The target was the phage N-6-adenine-methyltransferase from Enterobacterales.

Target sequence: MKLQYLSIGKERGGNDNWQSPWSLFRGLNIEFSFTLDAAASADNALCPRFWTEEDDALKQDWCAESSIWCNPPYSQIPSFIEHAHKAVVTCFLIPVRTQAKWWLRLILMNPNAHEIRFLSRNVRFKAAPGTKQKRLNNRAPMACCVVIFRNVPRKGEIRQTVHCADTGLLLHVINRGSVSGRPTIYDAEVLDQVIDLYERKRATPKEIAERLKVPLRTVQRIAQRLA

Starting nanobody: QVQLVESGGGVVQPGRSLRLSCAASGFTFAKYVMGWYRQAPGKQRELVASIVANGWQTYYADSVKGRFTISRDNSKNTMYLQMNSLKPEDTAVYYCAKQLGGLTNISKNVWGQGTQVTVSS

This is the structural model for those sequences.
């Protein structure tokens, strides 16, 4: 299932093109510099190089890419994940489905799955052109995560974290896995206030920093992912 | 009636610059990935540069990185290719494309008529 695919009724997405969550993608792209969007259409691709359904990602050479973004159709999640170990890094945006056979087998027991990034709220998306307007805040109706795969096996336990769905910024570490050091962790309430002021109130980063008593550099990092 | 109309081609000496424009009509320009392709005589059409709908991501072929810059102005339905430090091997017909196919299905793209760029010493 792709996040822009709303399958809870024909009114919500039965015949519509899907959109990906641009701000989440932008935040992750600062980190991963994606070279390819593995499951796209002409009107929703987030990378200038992409595979469509007609290209058929399952027949393509994933090893040729250094960094892949993949928001697969939910019916094909297992088939797509079978390719996740081939590029240097592949990030999958998928629903949290702990009861599915592929969750245990292809993620938790998969040594090439390095990290599960649970998202702090439902993923924000822009409705495809021609869809009926349903809600002011266009969020997916299900919980999602980003799973980070690499072409080498992890050294220890799979890392588990919580990230902001709107910026990709780290909010909490559940299991650090084999990663050492102290990552920057953002306060979820402060981050929500920065996002609200920046997007809805159109405040500048300097105004936000002064108003919330947050370092300007921190506000600038958050805003970079929203622009 | 999708239309893509290229302009700005010409004959220039090596090391000079040209700026190509692609005027788009008949579709929602801001929605689609757009690209510049080129085709030299006797060669297959190759991707030169492409740019996502909102302009945040670009791609360049290795042969043009650092010399060419793709951009778009969605308010004017126009895509551009700034070509600096031109070399004789850049000589080709340059095509604007609305990218409907993925990497392996470029025949699905909508193409402009092309504009000739000739770099001669």
């Amino acid at each position: 299932m792709k996040l822009q695919y709303l399958s809870i009724g024909k009114e919500r997405g039965g015949n519509d093109n899907w959109q990906s969550p641009w701000s989440l993608f932008r935040g992750l792209n600062i980190e991963f510099s994606f070279t390819l969007d593995a499951a796209a259409s002409a009107d929703n691709a987030l990378c200038p190089r992409f595979w469509t359904e007609e290209d058929d990602a399952l027949k393509q050479d994933w090893c040729a890419e250094s960094s892949i973004w993949c928001n697969p159709p939910y019916s094909q999640i297992p088939s797509f994940i079978e390719h996740a170990h081939k590029a240097v890094v592949t990030c999958f945006l998928i629903p949290v489905r702990t009861q599915a056979k592929w969750w245990l087998r292809l993620i938790l027991m998969n040594p090439n799955a390095h990290e599960i990034r649970f998202l702090s709220r439902n993923v924000r998306f822009k409705a495809a052109p021609g869809t009926k307007q349903k809600r002011l805040n266009n969020r997916a109706p299900m919980a999602c995560c980003v799973v980070i795969f690499r072409n080498v096996p992890r050294k220890g336990e799979i890392r588990q974290t919580v990230h902001c769905a709107d910026t990709g910024l780290l909010l909490h570490v559940i299991n650090r896995g084999s990663v050492s050091g102290r990552p920057t962790i953002y306060d979820a309430e402060v981050l929500d206030q920065v996002i609200d002021l920046y997007e809805r109130k159109r405040a500048t980063p300097k105004e936000i920093a002064e108003r919330l008593k947050v370092p300007l550099r921190t506000v600038q990092r958050i805003a970079q992912r929203l622009a | 009636q999708v239309q893509l109309v290229e302009s700005g081609g010409g004959v220039v000496q090596p090391g000079r610059s040209l700026r190509l424009s692609c005027a788009a009509s008949g579709f929602t320009f801001a929605k689609y990935v757009m690209g510049w392709y080129r085709q030299a005589p006797g060669k297959q059409r190759e991707l030169v540069a492409s740019i996502v709908a909102n302009g945040w991501q670009t791609y360049y072929a290795d042969s043009v990185k650092g010399r060419f810059t793709i951009s778009r102005d969605n308010s004017k339905n126009t895509m551009y290719l700034q070509m600096n430090s031109l070399k004789p091997e850049d000589t080709a017909v340059y095509y604007c494309a609305k990218q409907l196919g993925g990497l392996t299905n470029i025949s699905k793209n909508v193409w402009g008529q092309g504009t000739q760029v000739t770099v001669s010493s």

All structures and binding outcomes here are predictions, with no experimental measurements behind them.

Computed for S50R, in the binder's CDR2 (numbered sequentially along the chain): far weaker binding to the target. The serine had only grazed target P48, and the mutant gave no reliable pose. A long, charged arginine may not have fitted there. The starting design remained the baseline.

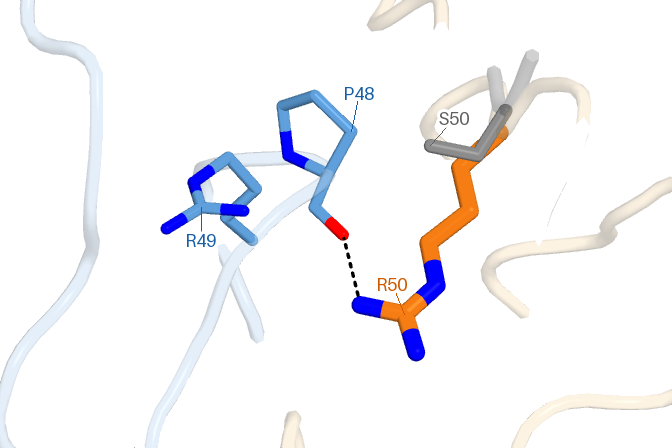
S50R beside target P48 and R49, with the old side chain gray, the new one orange and target residues blue. Each close-up shows one of several predicted models, with close polar atoms joined by dashes; the description keeps to bonds found in a majority of the models.

With Q99I, G101S and L103V in CDR3, the predicted association improved. I99 settled against target F50, which the glutamine had only brushed, and S101 added a hydrogen bond to target D55. V103 kept the leucine's contact with target W51 but lost its packing on L36 and R49 and its backbone hydrogen bonds to F50 and D55. No single swap could be credited from this mutant, and all three entered the baseline.

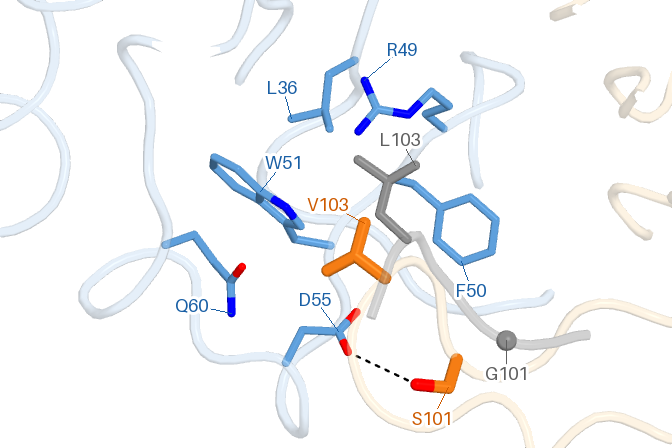
L103V and G101S with target L36, R49, F50, W51 and D55.

The next swaps were Y59D, I99W and V103K, and the modelled hold on the target was far looser. Y59 had rested on target P48 and R49, I99 on F50, and V103 on W51. The mutant could not be placed with confidence. Two new charges and a bulky indole plausibly suited this largely nonpolar patch poorly, and the set was dropped.

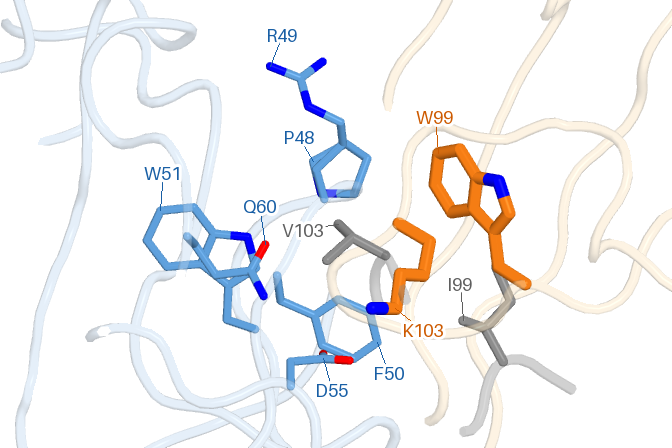
V103K and I99W with target P48, R49, F50, W51 and D55.

The T58I mutant was predicted to bind about as well as the baseline. Both side chains at this CDR2 position merely skimmed target P48, so extra hydrophobicity probably had little to work with. Binder V103 gained a backbone hydrogen bond with target F50, to no evident benefit. T58 stayed.

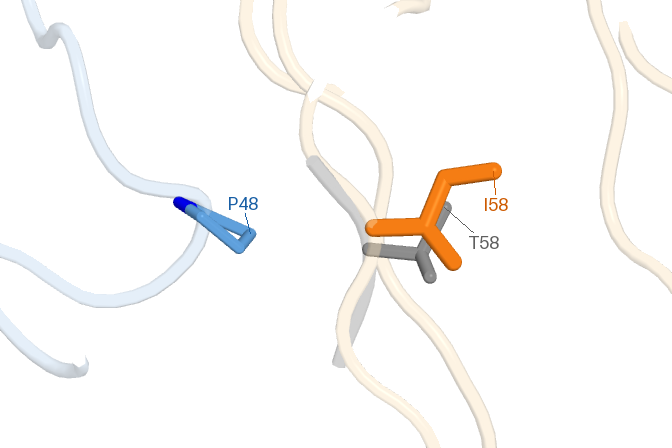
T58I next to target P48.

S101Q rendered the binder far less potent at binding in the prediction. The serine had hydrogen-bonded to target D55, whereas glutamine bonded to and lay against the neighbouring E54. That exchange alone hardly explained so large a drop, though the longer side chain may have been awkward for this part of CDR3. The swap was discarded.

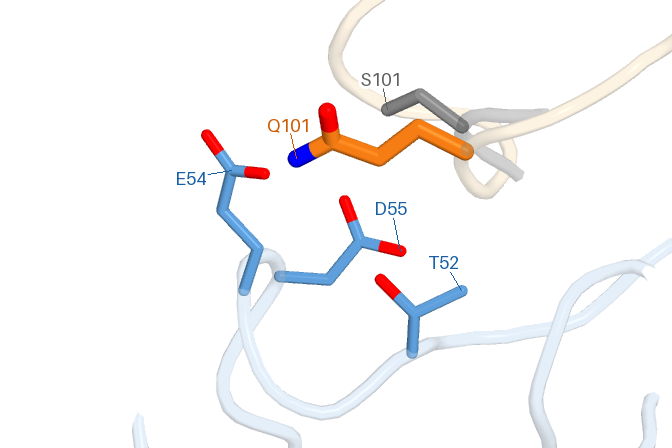
S101Q with target T52, E54 and D55.

Computed for T28H, Q57H and Y59V together: weaker binding. Position 28 in CDR1 made no lasting target contact either way. In CDR2, H57 gave up the glutamine's hydrogen bond to target N29, while adding contacts with F25 and C47 and a bond to the F34 backbone. V59 reached target P48 but no longer R49. Hydrogen bonds from binder S50 to target P48 and from binder G102 to target D55 also disappeared. The losses apparently outweighed the gains, and the baseline stood.

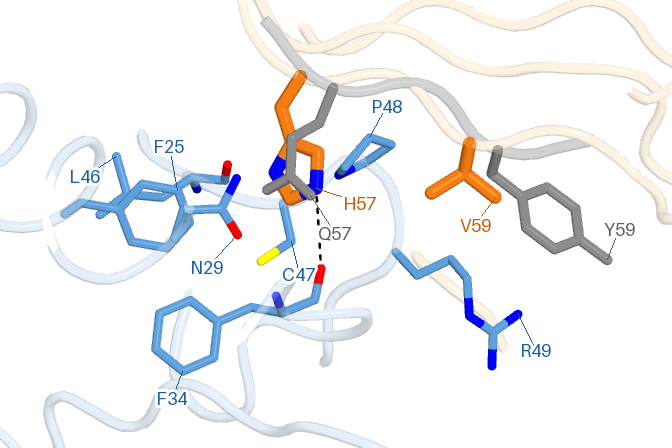
Q57H and Y59V with target F25, N29, F34, L46, C47, P48 and R49.

With N54V, W56E and I99Y, the modelled association deteriorated sharply. In CDR2, N54 had lain against target W22 and P129, and W56 against R26 and A227, while I99 in CDR3 had met target F50. No trustworthy pose emerged. Losing the broad tryptophan surface or crowding position 99 could have hurt, but the three effects were inseparable, and no swap was kept.

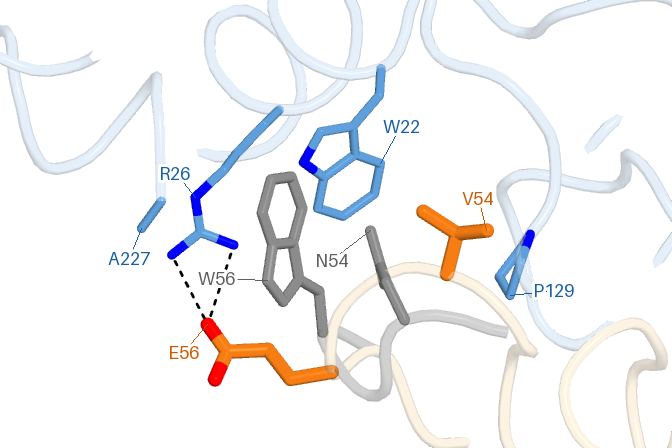
N54V and W56E with target W22, R26, P129 and A227.

The next swap was I99K, and its predicted effect was a looser hold. Lysine still leaned on target F50, but binder V33 lost its contact with target P48. A new salt bridge between binder K31 and target D43 did not make up the difference. A flexible, charged side chain was presumably a poorer partner for the phenyl ring, and I99 stayed.

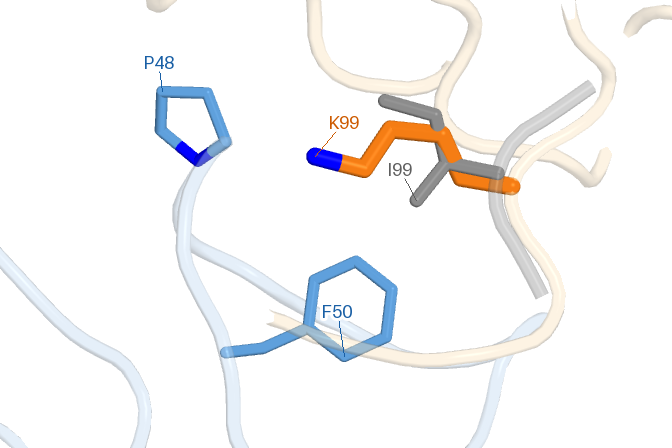
I99K beside target P48 and F50.

The mutant carrying Y32F, V33L and L100W was computed to be a far weaker binder than the baseline. In CDR1, Y32 had covered target A42 and D43, and V33 had met P48 and F50. L100 in CDR3 had scarcely reached target A42 and T52. With no dependable pose, crowding by the two larger side chains was only a guess, as was any role for the missing tyrosine hydroxyl. All three were left behind.

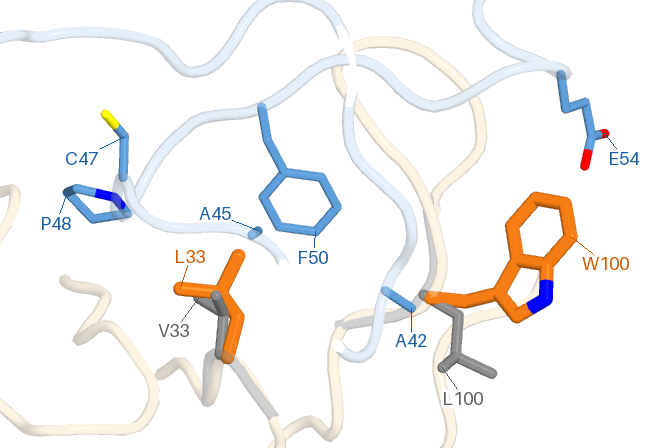
V33L and L100W laid onto the baseline's pose, with target A42, A45, C47, P48, F50 and E54.

Y59R left the binder with lower expected affinity than the baseline. Like tyrosine, arginine lay against target P48 and R49, but it brought a positive charge close to that of R49, making repulsion a likely cause. Binder S50 and Q57 each lost a hydrogen bond and V33 lost some packing, although K31 and G102 gained contacts. Y59 was retained.

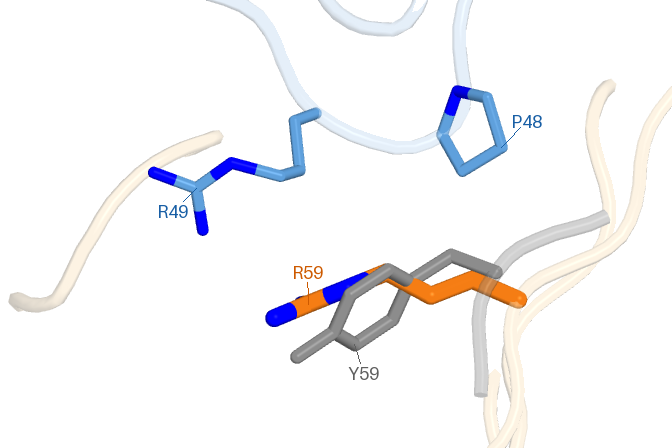
Y59R with target P48 and R49.

Computed for S101T: tighter binding to the target. Threonine gave up the serine's hydrogen bond to target D55 and only brushed T52, E54 and D55. Nearby, the binder's V103 backbone gained a bond to D55 and its N105 settled on E54, while its Q57 lost a bond to the target L46 backbone. The small, branched side chain may have helped indirectly by shaping CDR3. T101 joined the baseline.

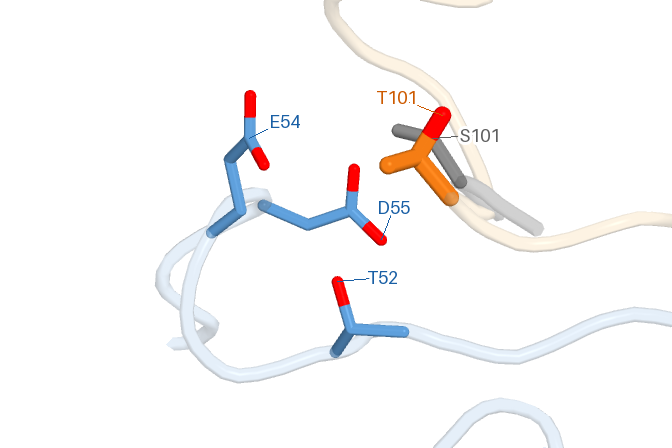
S101T with target T52, E54 and D55.

With Q57F, the association improved in the model. Glutamine had hydrogen-bonded to target N29 and touched P48. Phenylalanine instead lay against W22, F25 and R26 on a target helix, where two aromatic rings and an arginine's long side chain probably offered a good seat for a nonpolar ring. Binder V52 and W56 gained contacts with target W22 and A227, respectively, while binder L100 and N105 each lost one. F57 was carried forward.

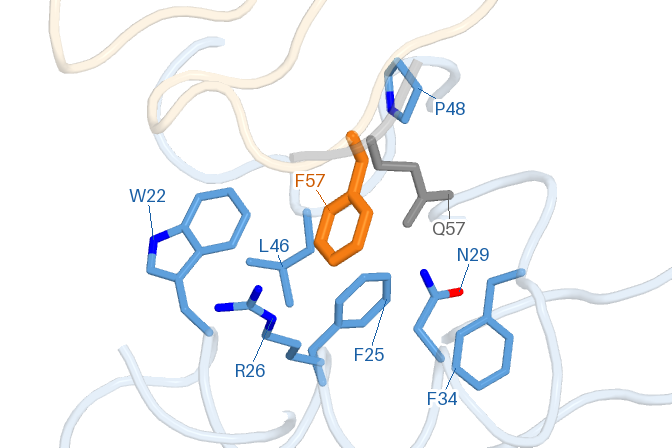
Q57F with target W22, F25, R26, N29 and P48.

The next swap, I99Q, restored the starting residue, and the computed hold was looser. Packing on target F50 gave way to glancing contact with A42, P48 and F50, and binder N105 lost its hydrogen bond to target E54. This isolated one of the three earlier CDR3 swaps and suggested that isoleucine helped in its own right, so it stayed.

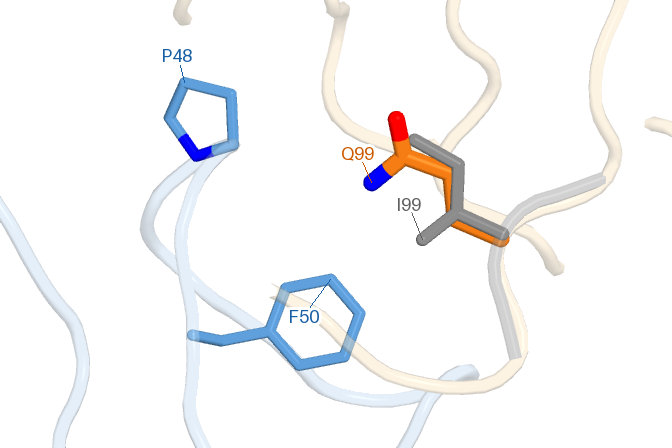
I99Q beside target P48 and F50.

The A53P, I99T and V103I mutant was predicted to bind far more weakly than the baseline. Position 53 in CDR2 had no stable target contact before or after, and T99 still met target F50. I103 contacted target L36 and R49 in place of W51 and D55, losing the backbone bond to D55. Binder F57 traded target R26 for P48, and binder N105 lost its bond to target E54. Proline may have strained CDR2, or the other swaps may have unsettled CDR3. None was adopted.

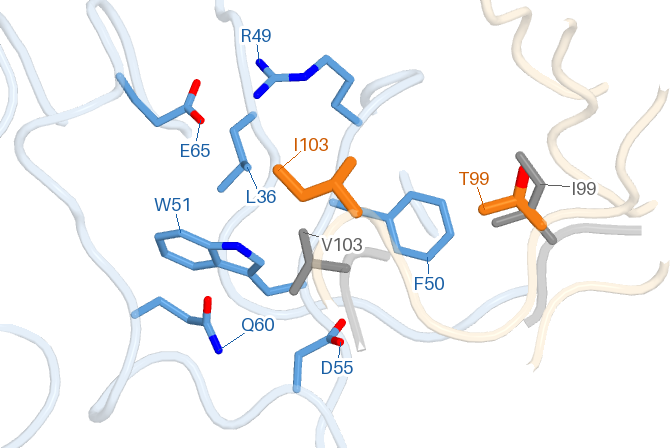
V103I and I99T with target L36, R49, F50, W51 and D55.

V52T left the binder about equally potent in predicted binding. At this CDR2 position, threonine kept the valine's contacts with target C47 and P48 but lost W22, while binder F57 picked up target P48. The similar shapes of valine and threonine likely explained the tolerance. V52 remained.

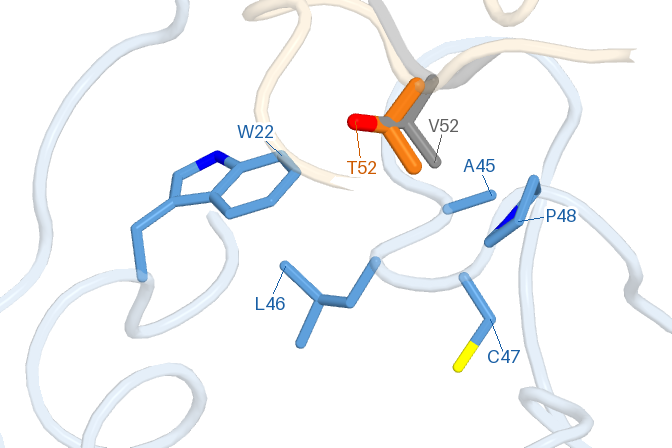
V52T with target W22, A45, L46, C47 and P48.

The best design overall carried Q57F, Q99I, G101T and L103V. It was predicted to bind far better than the start, with a confidently modelled interface.

Final sequence: QVQLVESGGGVVQPGRSLRLSCAASGFTFAKYVMGWYRQAPGKQRELVASIVANGWFTYYADSVKGRFTISRDNSKNTMYLQMNSLKPEDTAVYYCAKILTGVTNISKNVWGQGTQVTVSS

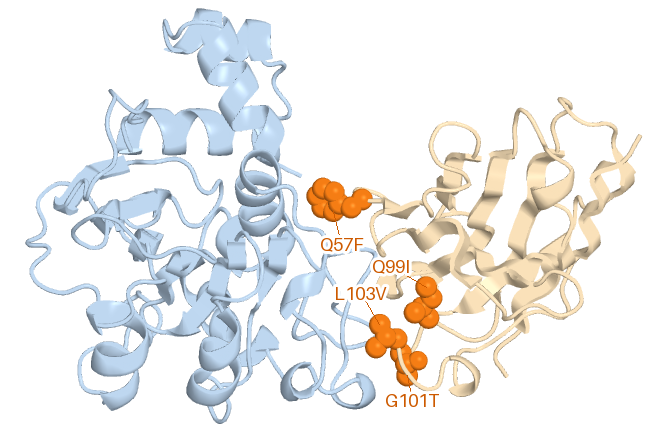
The whole final complex, with the target pale blue, the binder pale orange and side chains that differ from the start as orange spheres.

The predictions favored aromatic packing on the target's W22, F25 and R26, supplied by binder W56 and F57. Along the target loop from C47 to W51, they favored uncharged partners: binder V33, V52, Y59, I99 and V103, plus a small S50 bonded to the target P48 backbone. Binder K31 and Y32 covered target D43. The acidic target pair E54 and D55 took hydrogen bonds from binder G102 through N105 and a salt bridge from K108, with threonine the best residue tried at neighbouring position 101.

The single swaps argued against arginine at binder positions 50 and 59, lysine or glutamine at 99, and glutamine at 101. Large aromatics at 99 or 100, acids at 56 or 59, lysine at 103 and proline at 53 appeared only in combinations predicted to bind poorly, so the case for avoiding each was less certain.